Side-chain swaps in a minibinder against a DksA C4-type domain protein

The target is a DksA C4-type domain-containing protein from Vibrionaceae.

Target sequence: MSTNVENEIDLVQAQNALNEIINDQRSAIKSTKEAISNSSEMQRQADPIDTSYGTTEMQLNTSLIRKAEQTILACQASLKYIRDKEYGLCRSCWDEIEVSRLKTAPYLTHCSSCSQDQALVGRHVAQAR

Starting binder sequence: SMTPRGFFALYLLRLSLYREVVAEADGSGESAYMIRYLERKLAITFEQYEAALRRAAEEEEEN

Folding the sequences together gives this model.
Amino acid sequence: MSTNVENEIDLVQAQNALNEIINDQRSAIKSTKEAISNSSEMQRQADPIDTSYGTTEMQLNTSLIRKAEQTILACQASLKYIRDKEYGLCRSCWDEIEVSRLKTAPYLTHCSSCSQDQALVGRHVAQAR
Amino acid sequence: SMTPRGFFALYLLRLSLYREVVAEADGSGESAYMIRYLERKLAITFEQYEAALRRAAEEEEEN
């Protein structure tokens, strides 16, 4: 284990953050799967027209589970990159990923130029058109 | 409870799905419902992220 705190990114702290995200996402997946199961049973008992929004929520939750699984995979890859001394390198262009972005989302594997994840702000929600 | 980075990861994945739903929206009531549902989730998740950041900063001051 390394405690070298003079690094721009504390790799021990990043490793801990990645494991925390994995655990949090697994808990969210479990809760979401339970919500889908309950909604599916209600849908089978009700007139399909009367449950159209219940079906919609089930589809959205299924999509969220798949995206959470992708986040876990990105965390696991980042943990491997830490072991291989490659952490923080963009997998497309091999430039360094911005430190400020890694401090917030340590599982990022691509820099802002190679990625669609350009900002931390909710501008995409407010400006979606 | 979830960590700041856990909430931010949730925010990003919900944002990703939101963008897909908006791109495929057809003007139906169902599309409008999906958009409103995800907009509420995004707002709540971002607030939870900010609150978790404040809690983490307060804990550092105590230590």
């Amino acid at each position: 284990m390394s405690t070298n705190v003079e690094n721009e990114i504390d790799l021990v702290q990043a490793q801990n953050a990645l494991n925390e995200i994995i655990n949090d996402q697994r808990s969210a997946i479990k809760s979401t799967k339970e919500a889908i199961s309950n909604s599916s049973e209600m849908q089978r008992q009700a007139d399909p027209i009367d449950t159209s929004y219940g079906t919609t929520e089930m589809q959205l939750n299924t999509s969220l589970i798949r995206k959470a699984e992708q986040t876990i995979l990105a965390c696991q890859a980042s943990l491997k990159y830490i072991r291989d001394k490659e952490y923080g390198l963009c997998r497309s262009c091999w430039d360094e990923i911005e430190v400020s972005r890694l401090k917030t989302a340590p599982y990022l594997t691509h820099c802002s130029s190679c990625s669609q994840d350009q900002a931390l702000v909710g501008r995409h929600v407010a400006q979606a058109r | 409870s979830m960590t700041p980075r856990g909430f931010f990861a949730l925010y990003l994945l919900r944002l990703s799905l939101y963008r897909e739903v908006v791109a495929e929206a057809d003007g139906s009531g169902e599309s409008a419902y999906m958009i409103r549902y995800l907009e509420r989730k995004l707002a709540i998740t971002f607030e939870q992220y900010e609150a978790a950041l404040r809690r983490a900063a307060e804990e550092e001051e105590e230590n």

Every structure and binding outcome described here comes from computational prediction, and none has been measured.

The first design makes the swaps S1D and L17I, and is predicted to perform far worse than the starting binder, which remains the reference. In the reference, binder S1 only grazes target D24, whereas L17, on the first helix, lies against target L60, S63, L64 and K67. The variant has no reliable modelled placement. An aspartate might repel D24, and isoleucine, which branches close to the backbone, might fit poorly where leucine sat, but the two effects cannot be separated.

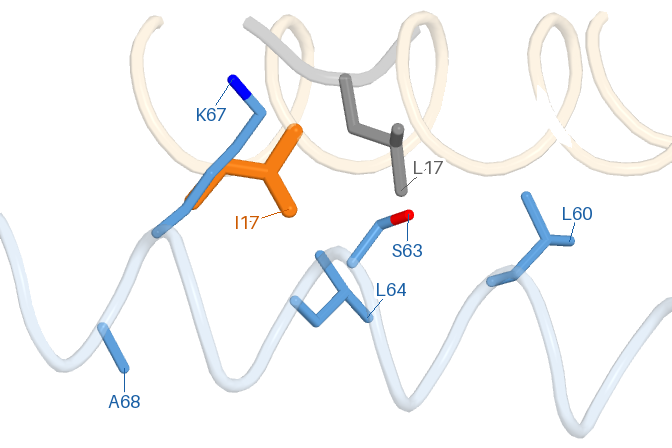
L17I near target L60, S63, L64, K67 and A68, with the variant laid onto the earlier pose, the old side chain in gray, the new one in orange and target residues in blue. Each close-up shows one of several predicted models, with close polar atoms joined by dashes; some don't hold up in repeat predictions, and the text doesn't count them.

With T3S present, the binder's hold on the target is expected to loosen sharply. T3, in the binder's N-terminal loop, rests on target E20 and hydrogen bonds to target D24 through both side chain and backbone. Serine keeps the hydroxyl and lacks only a methyl group, yet no dependable complex emerges. The contacts do not explain so large an effect, and the swap is dropped.

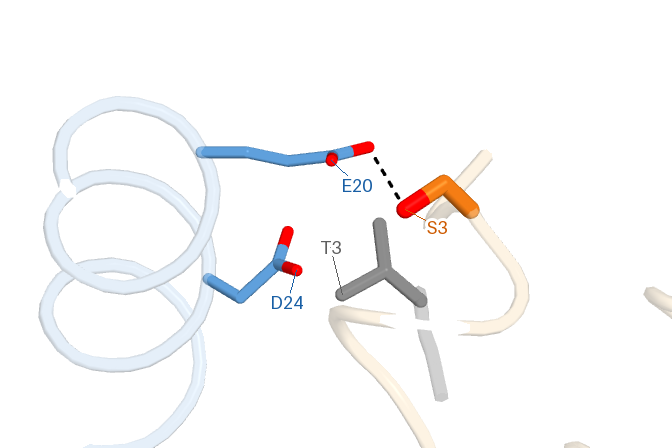
T3S beside target E20 and D24.

The pair A9V and Y37V seems to help predicted binding greatly. On the first helix, A9 touches only target Y107, while valine also reaches target I21 and Q25, plausibly filling space that alanine left open. On the second helix, V37 keeps the tyrosine's contacts with target E57 and L60. Elsewhere, binder T3 gains a hydrogen bond to target E20, and binder L10 replaces L13 and L17 against target L64. Neither swap can take sole credit, and both pass into the new reference.

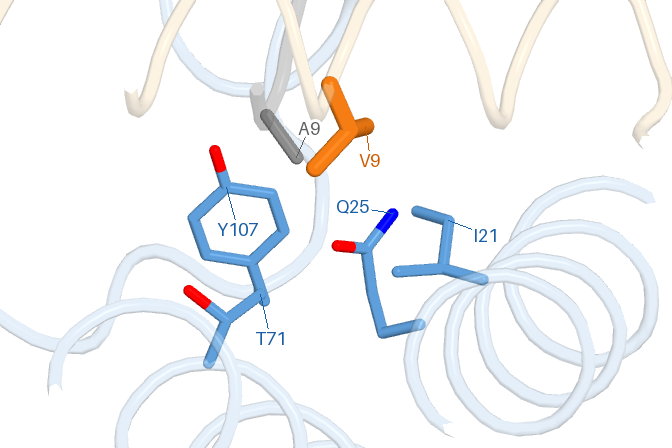
A9V among target I21, Q25, T71 and Y107.

Relative to the reference, R5K with L13I weakens the predicted association. Binder R5 lies along target A17 and I21 and forms a salt bridge with target E20. Lysine keeps the packing but trades the bridge for a hydrogen bond to the backbone of target K103. I13 meets target K67 and A68 just as leucine does. The lost charge pair is a plausible cause, though the altered shape at position 13 may contribute, and neither swap is kept.

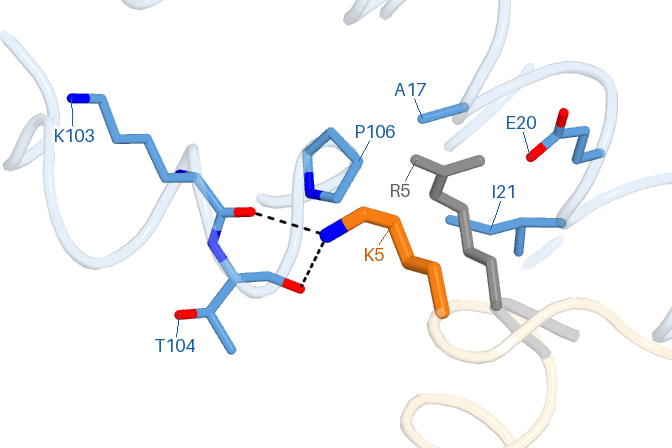
R5K with target A17, E20, I21, K103, T104 and P106.

For L10I, the predicted outcome is a large loss of affinity. Binder L10 leans on target L64, whereas isoleucine merely brushes target Q25 and A28, and binder T3 loses its backbone hydrogen bond to target D24. The two side chains are equal in size and similarly hydrophobic, so shape is the likely issue, perhaps through the seating of the first helix and the loop before it. Leucine stays.

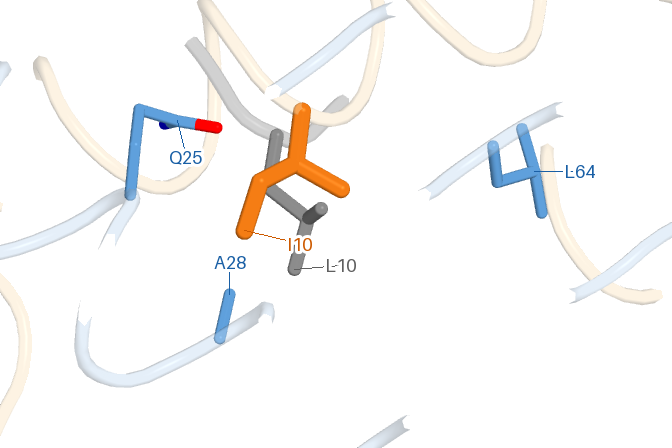
L10I near target Q25, A28 and L64.

The design carrying G6A and F8L is computed to perform worse against the target than the reference. Binder G6 makes a backbone hydrogen bond to target Q25 and F8 rests on target T104, but neither replacement keeps a stable contact. The binder shifts, bringing R5 and V9 to target D24 while M2 leaves it and T3 leaves target E20. Glycine may permit an approach too close for even a methyl group, although this design does not isolate it. Both swaps are discarded.

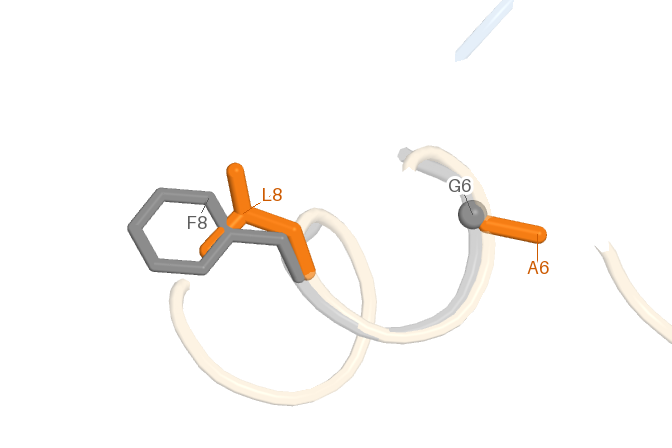
G6A and F8L, with the old binder laid onto the new pose and no target residue near enough to draw.

Once R14Q is present, the modelled hold on the target tightens. Arginine and glutamine both lie against target L64 from the first helix, so the visible differences are elsewhere. Binder L17 regains L64 as L10 leaves it, binder E30 settles against target T56, and binder K41 hydrogen bonds to target N61. A shorter, uncharged side chain may let both helices sit more comfortably around this leucine. This design becomes the reference.

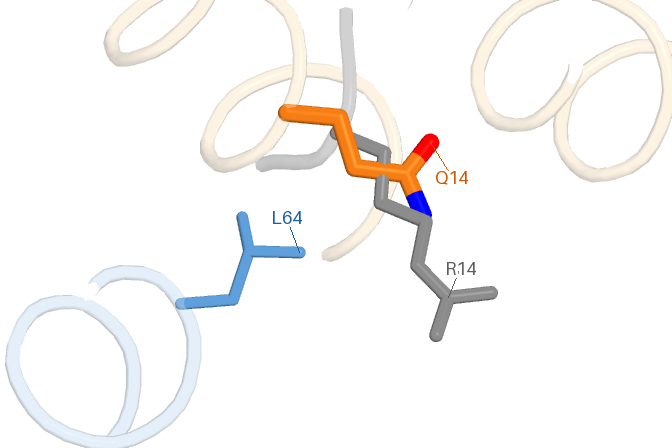
R14Q beside target L64.

Together, F8Y and L15M seem to do nothing appreciable to predicted binding. Tyrosine gives up the contact that binder F8 makes with target T104, and position 15 has no lasting contact as either leucine or methionine. The T104 contact therefore appears dispensable, and the reference is unchanged.

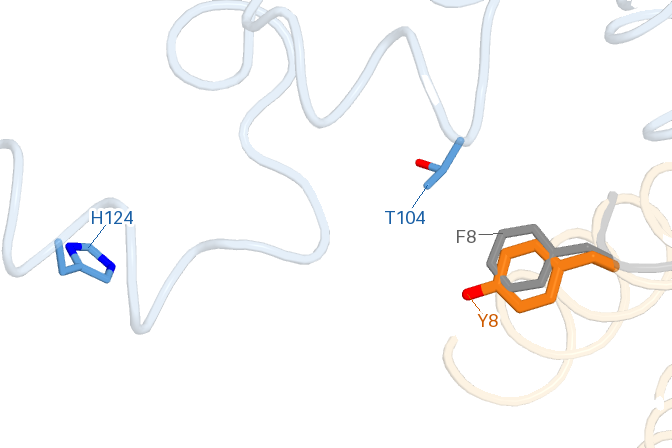
F8Y near target T104 and H124.

Combining L12K with Y18F weakens the computed association relative to the reference. Binder L12 only skims target Y107 and L120, lysine makes no persistent contact, and position 18 stays off the target with either ring. Even so, the binder moves: R5 and V9 meet target D24, while M2 and the T3 backbone lose it. The swaps may act indirectly, through the binder's own packing or charge, and neither is retained.

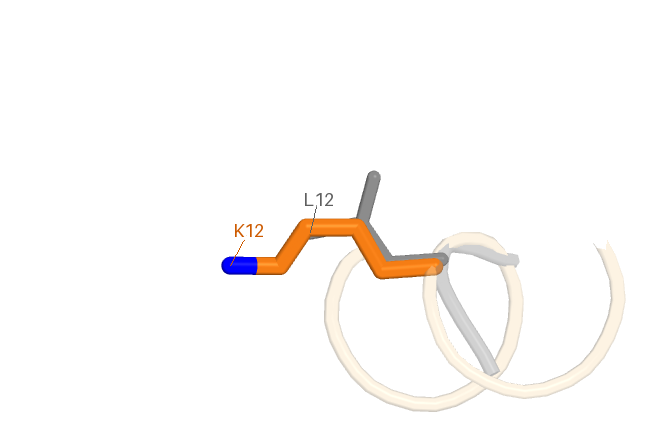
L12K, with the old binder laid onto the new pose and no target residue within drawing distance.

For F8Q with S16K, the prediction is a large drop in affinity. Glutamine loses target T104, but so did tyrosine without evident cost. Binder S16 hydrogen bonds to target K67, whereas lysine still touches K67 but loses that bond and sets one positive charge beside another. The binder again shifts, and its N-terminal loop loses contacts with target E20 and D24. Repulsion is a reasonable inference, though removing the ring at position 8 may also matter. The reference stands.

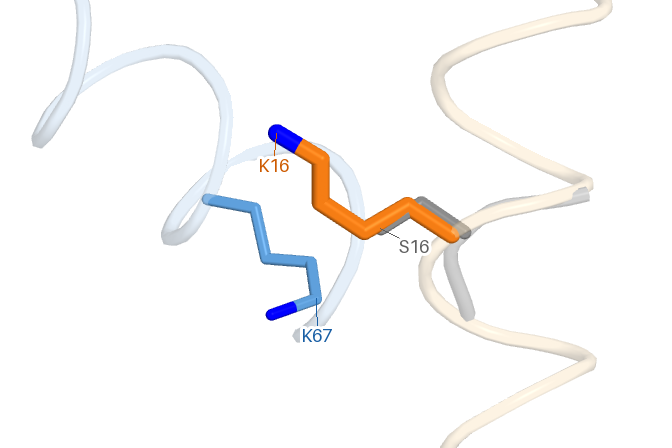
S16K beside target K67, with the old binder laid onto the new pose.

The K41H design is predicted to perform worse than the reference. From the second helix, binder K41 stretches across target L64 and donates a hydrogen bond to target N61. Histidine makes only glancing contact with either, probably because its shorter, stiffer side chain cannot span the gap. Lysine is retained.

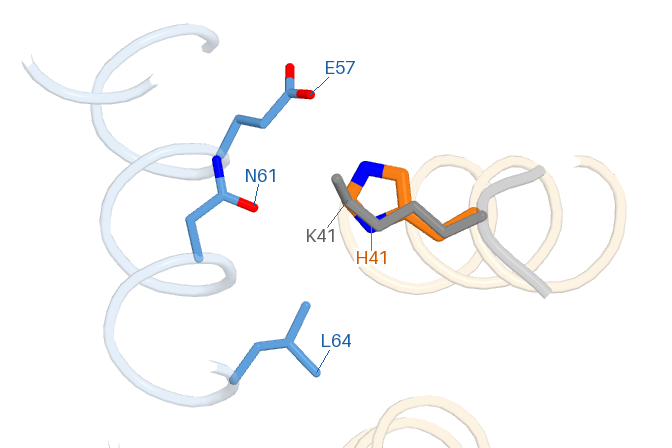
K41H with target E57, N61 and L64.

When T3S is made in the current reference, the hold on the target is expected to stay about the same. Serine reproduces threonine's hydrogen bonds to target E20 and D24, and binder M2 and V37 pick up target A28 and E57, respectively. The hydroxyl seems sufficient here. The same swap was very costly in the starting binder, so the intervening swaps may have made the interface more tolerant. With no clear gain, T3 stays.

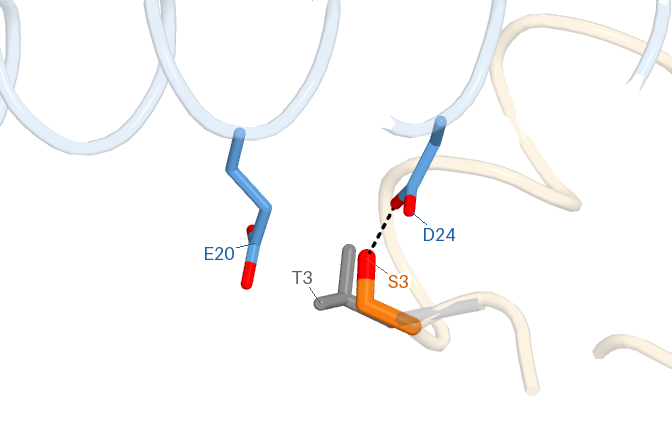
T3S beside target E20 and D24.

The swaps V37D and L38G appear to hurt predicted binding severely. Binder V37 and L38 both cover target L60, and the variant cannot be placed on the target with confidence. Aspartate brings a charge to a hydrophobic contact, near the acidic target E57, while glycine removes a side chain and tends to destabilize helices. Either could account for the loss, and both are set aside.

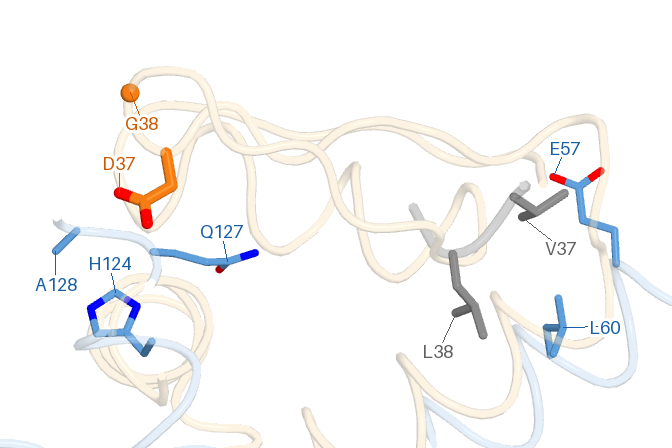
V37D and L38G near target E57, L60, H124, Q127 and A128, with the variant laid onto the earlier pose.

Compared with the reference, L10F with L13Q weakens the modelled association. Phenylalanine loses the faint contacts of binder L10 with target Q25 and A28. Q13 still lies against target K67 and A68 and adds hydrogen bonds to target Q25 and T71, but binder M2 and T3 lose contacts with target D24. The new bonds evidently do not offset the other changes. L10I also disturbed this loop, which hints at position 10 without isolating it. Neither swap is carried forward.

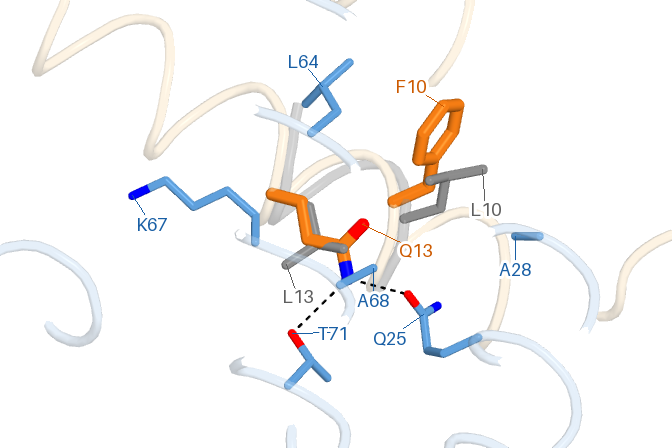
L13Q and L10F with target Q25, A28, L64, K67, A68 and T71.

The predicted result of Y11E with E30M is a steep loss of affinity, with no trustworthy bound arrangement. Binder E30, on the second helix, lies against target T56 and accepts a hydrogen bond from it, a role that methionine fills poorly. Y11 has no regular target contact, but replacing its ring with a charge could unsettle the binder's fold. The cause remains unresolved, and the reference is kept.

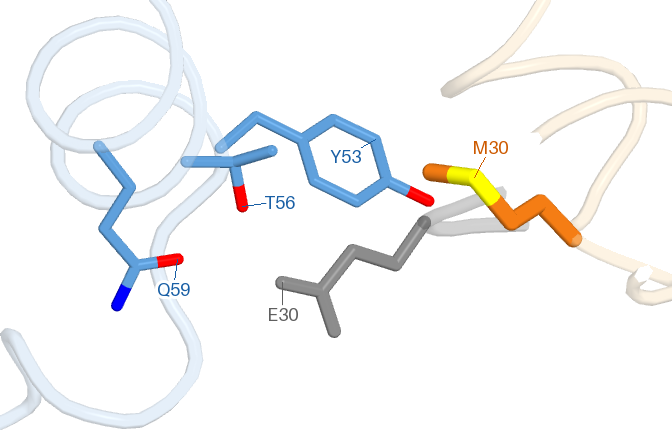
E30M near target Y53, T56 and Q59, with the variant laid onto the earlier pose.

Against the target, the design with L13F and R19K is predicted to perform far worse than the reference. Phenylalanine adds target Q25 and T71 to the K67 and A68 contacts of binder L13, while lysine loses the marginal contact of R19 with target A119. Meanwhile, binder V9 leaves target Q25, E30 no longer packs against target T56, and Y33 loses its hydrogen bond to target E57. The bulky ring may wedge the partners apart, though R19K cannot be excluded. Both are rejected.

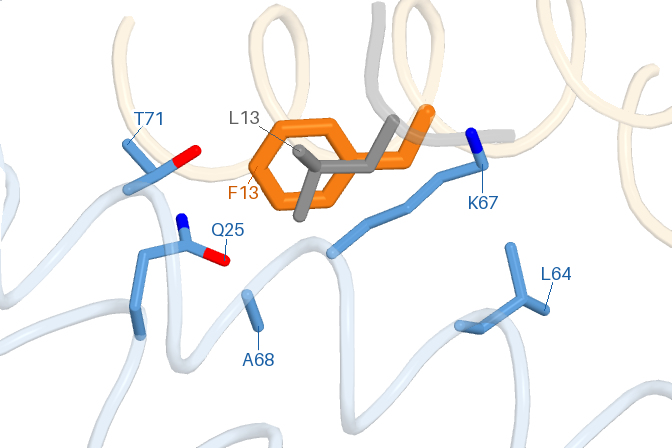
L13F among target Q25, L64, K67, A68 and T71.

With L17V present, the binder's predicted hold loosens. Valine retains target S63, L64 and K67 but no longer reaches target L60. Binder S16 also loses its packing against K67, and binder E30 its contacts with target T56. Together with the earlier design containing L17I, this suggests that the site suits leucine better than a side chain branched next to the backbone. The swap is not kept.

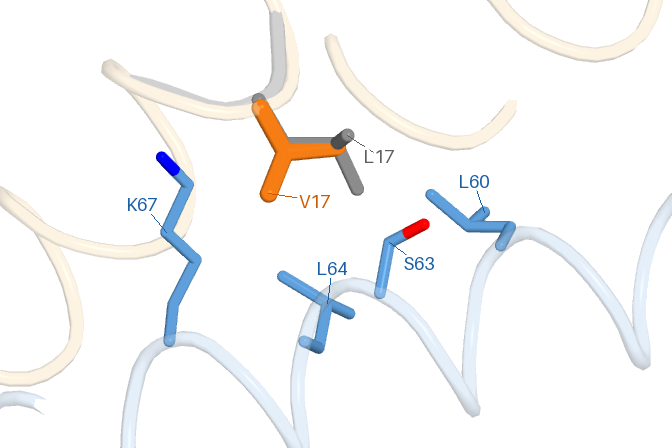
L17V with target L60, S63, L64 and K67.

The best design overall carries A9V, R14Q and Y37V. It has a confidently modelled interface and is predicted to bind far better than the starting binder.

Final binder sequence: SMTPRGFFVLYLLQLSLYREVVAEADGSGESAYMIRVLERKLAITFEQYEAALRRAAEEEEEN

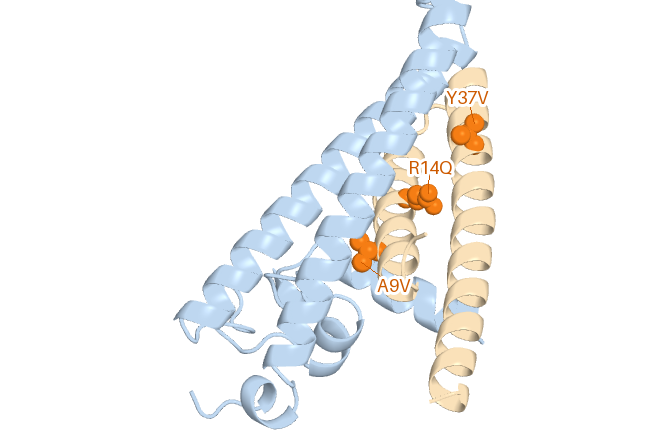
The whole final complex, with the target in pale blue, the binder in pale orange and the side chains that differ from the start as orange spheres.

The predictions favor a binder that covers target L60 and L64 with well-fitted aliphatic side chains: leucine at binder position 17, supported by M34, V37 and L38, with neutral glutamine preferred to arginine at 14. Valine at 9, against target I21, Q25 and Y107, belongs to the most successful pair of swaps. Leucine is favored at 10, and no design replacing leucine at 13 matches its reference, although each has a second swap.

Around this core, the models favor a hydroxyl at binder position 3 and arginine at 5 for target E20 and D24, and glycine at 6 beside target Q25. They retain binder S16 and E20 opposite target K67, E30 and Y33 for target T56 and E57, and a long lysine at 41 for target N61. Positions 8 and 15 tolerate the conservative pair F8Y and L15M. The predictions argue against early branching at 10 and 17 and, less certainly, against bulk at 13, positive charge facing target K67, and aspartate or glycine over target L60. Added contacts are a poor guide when the N-terminal loop or the second helix loses its own.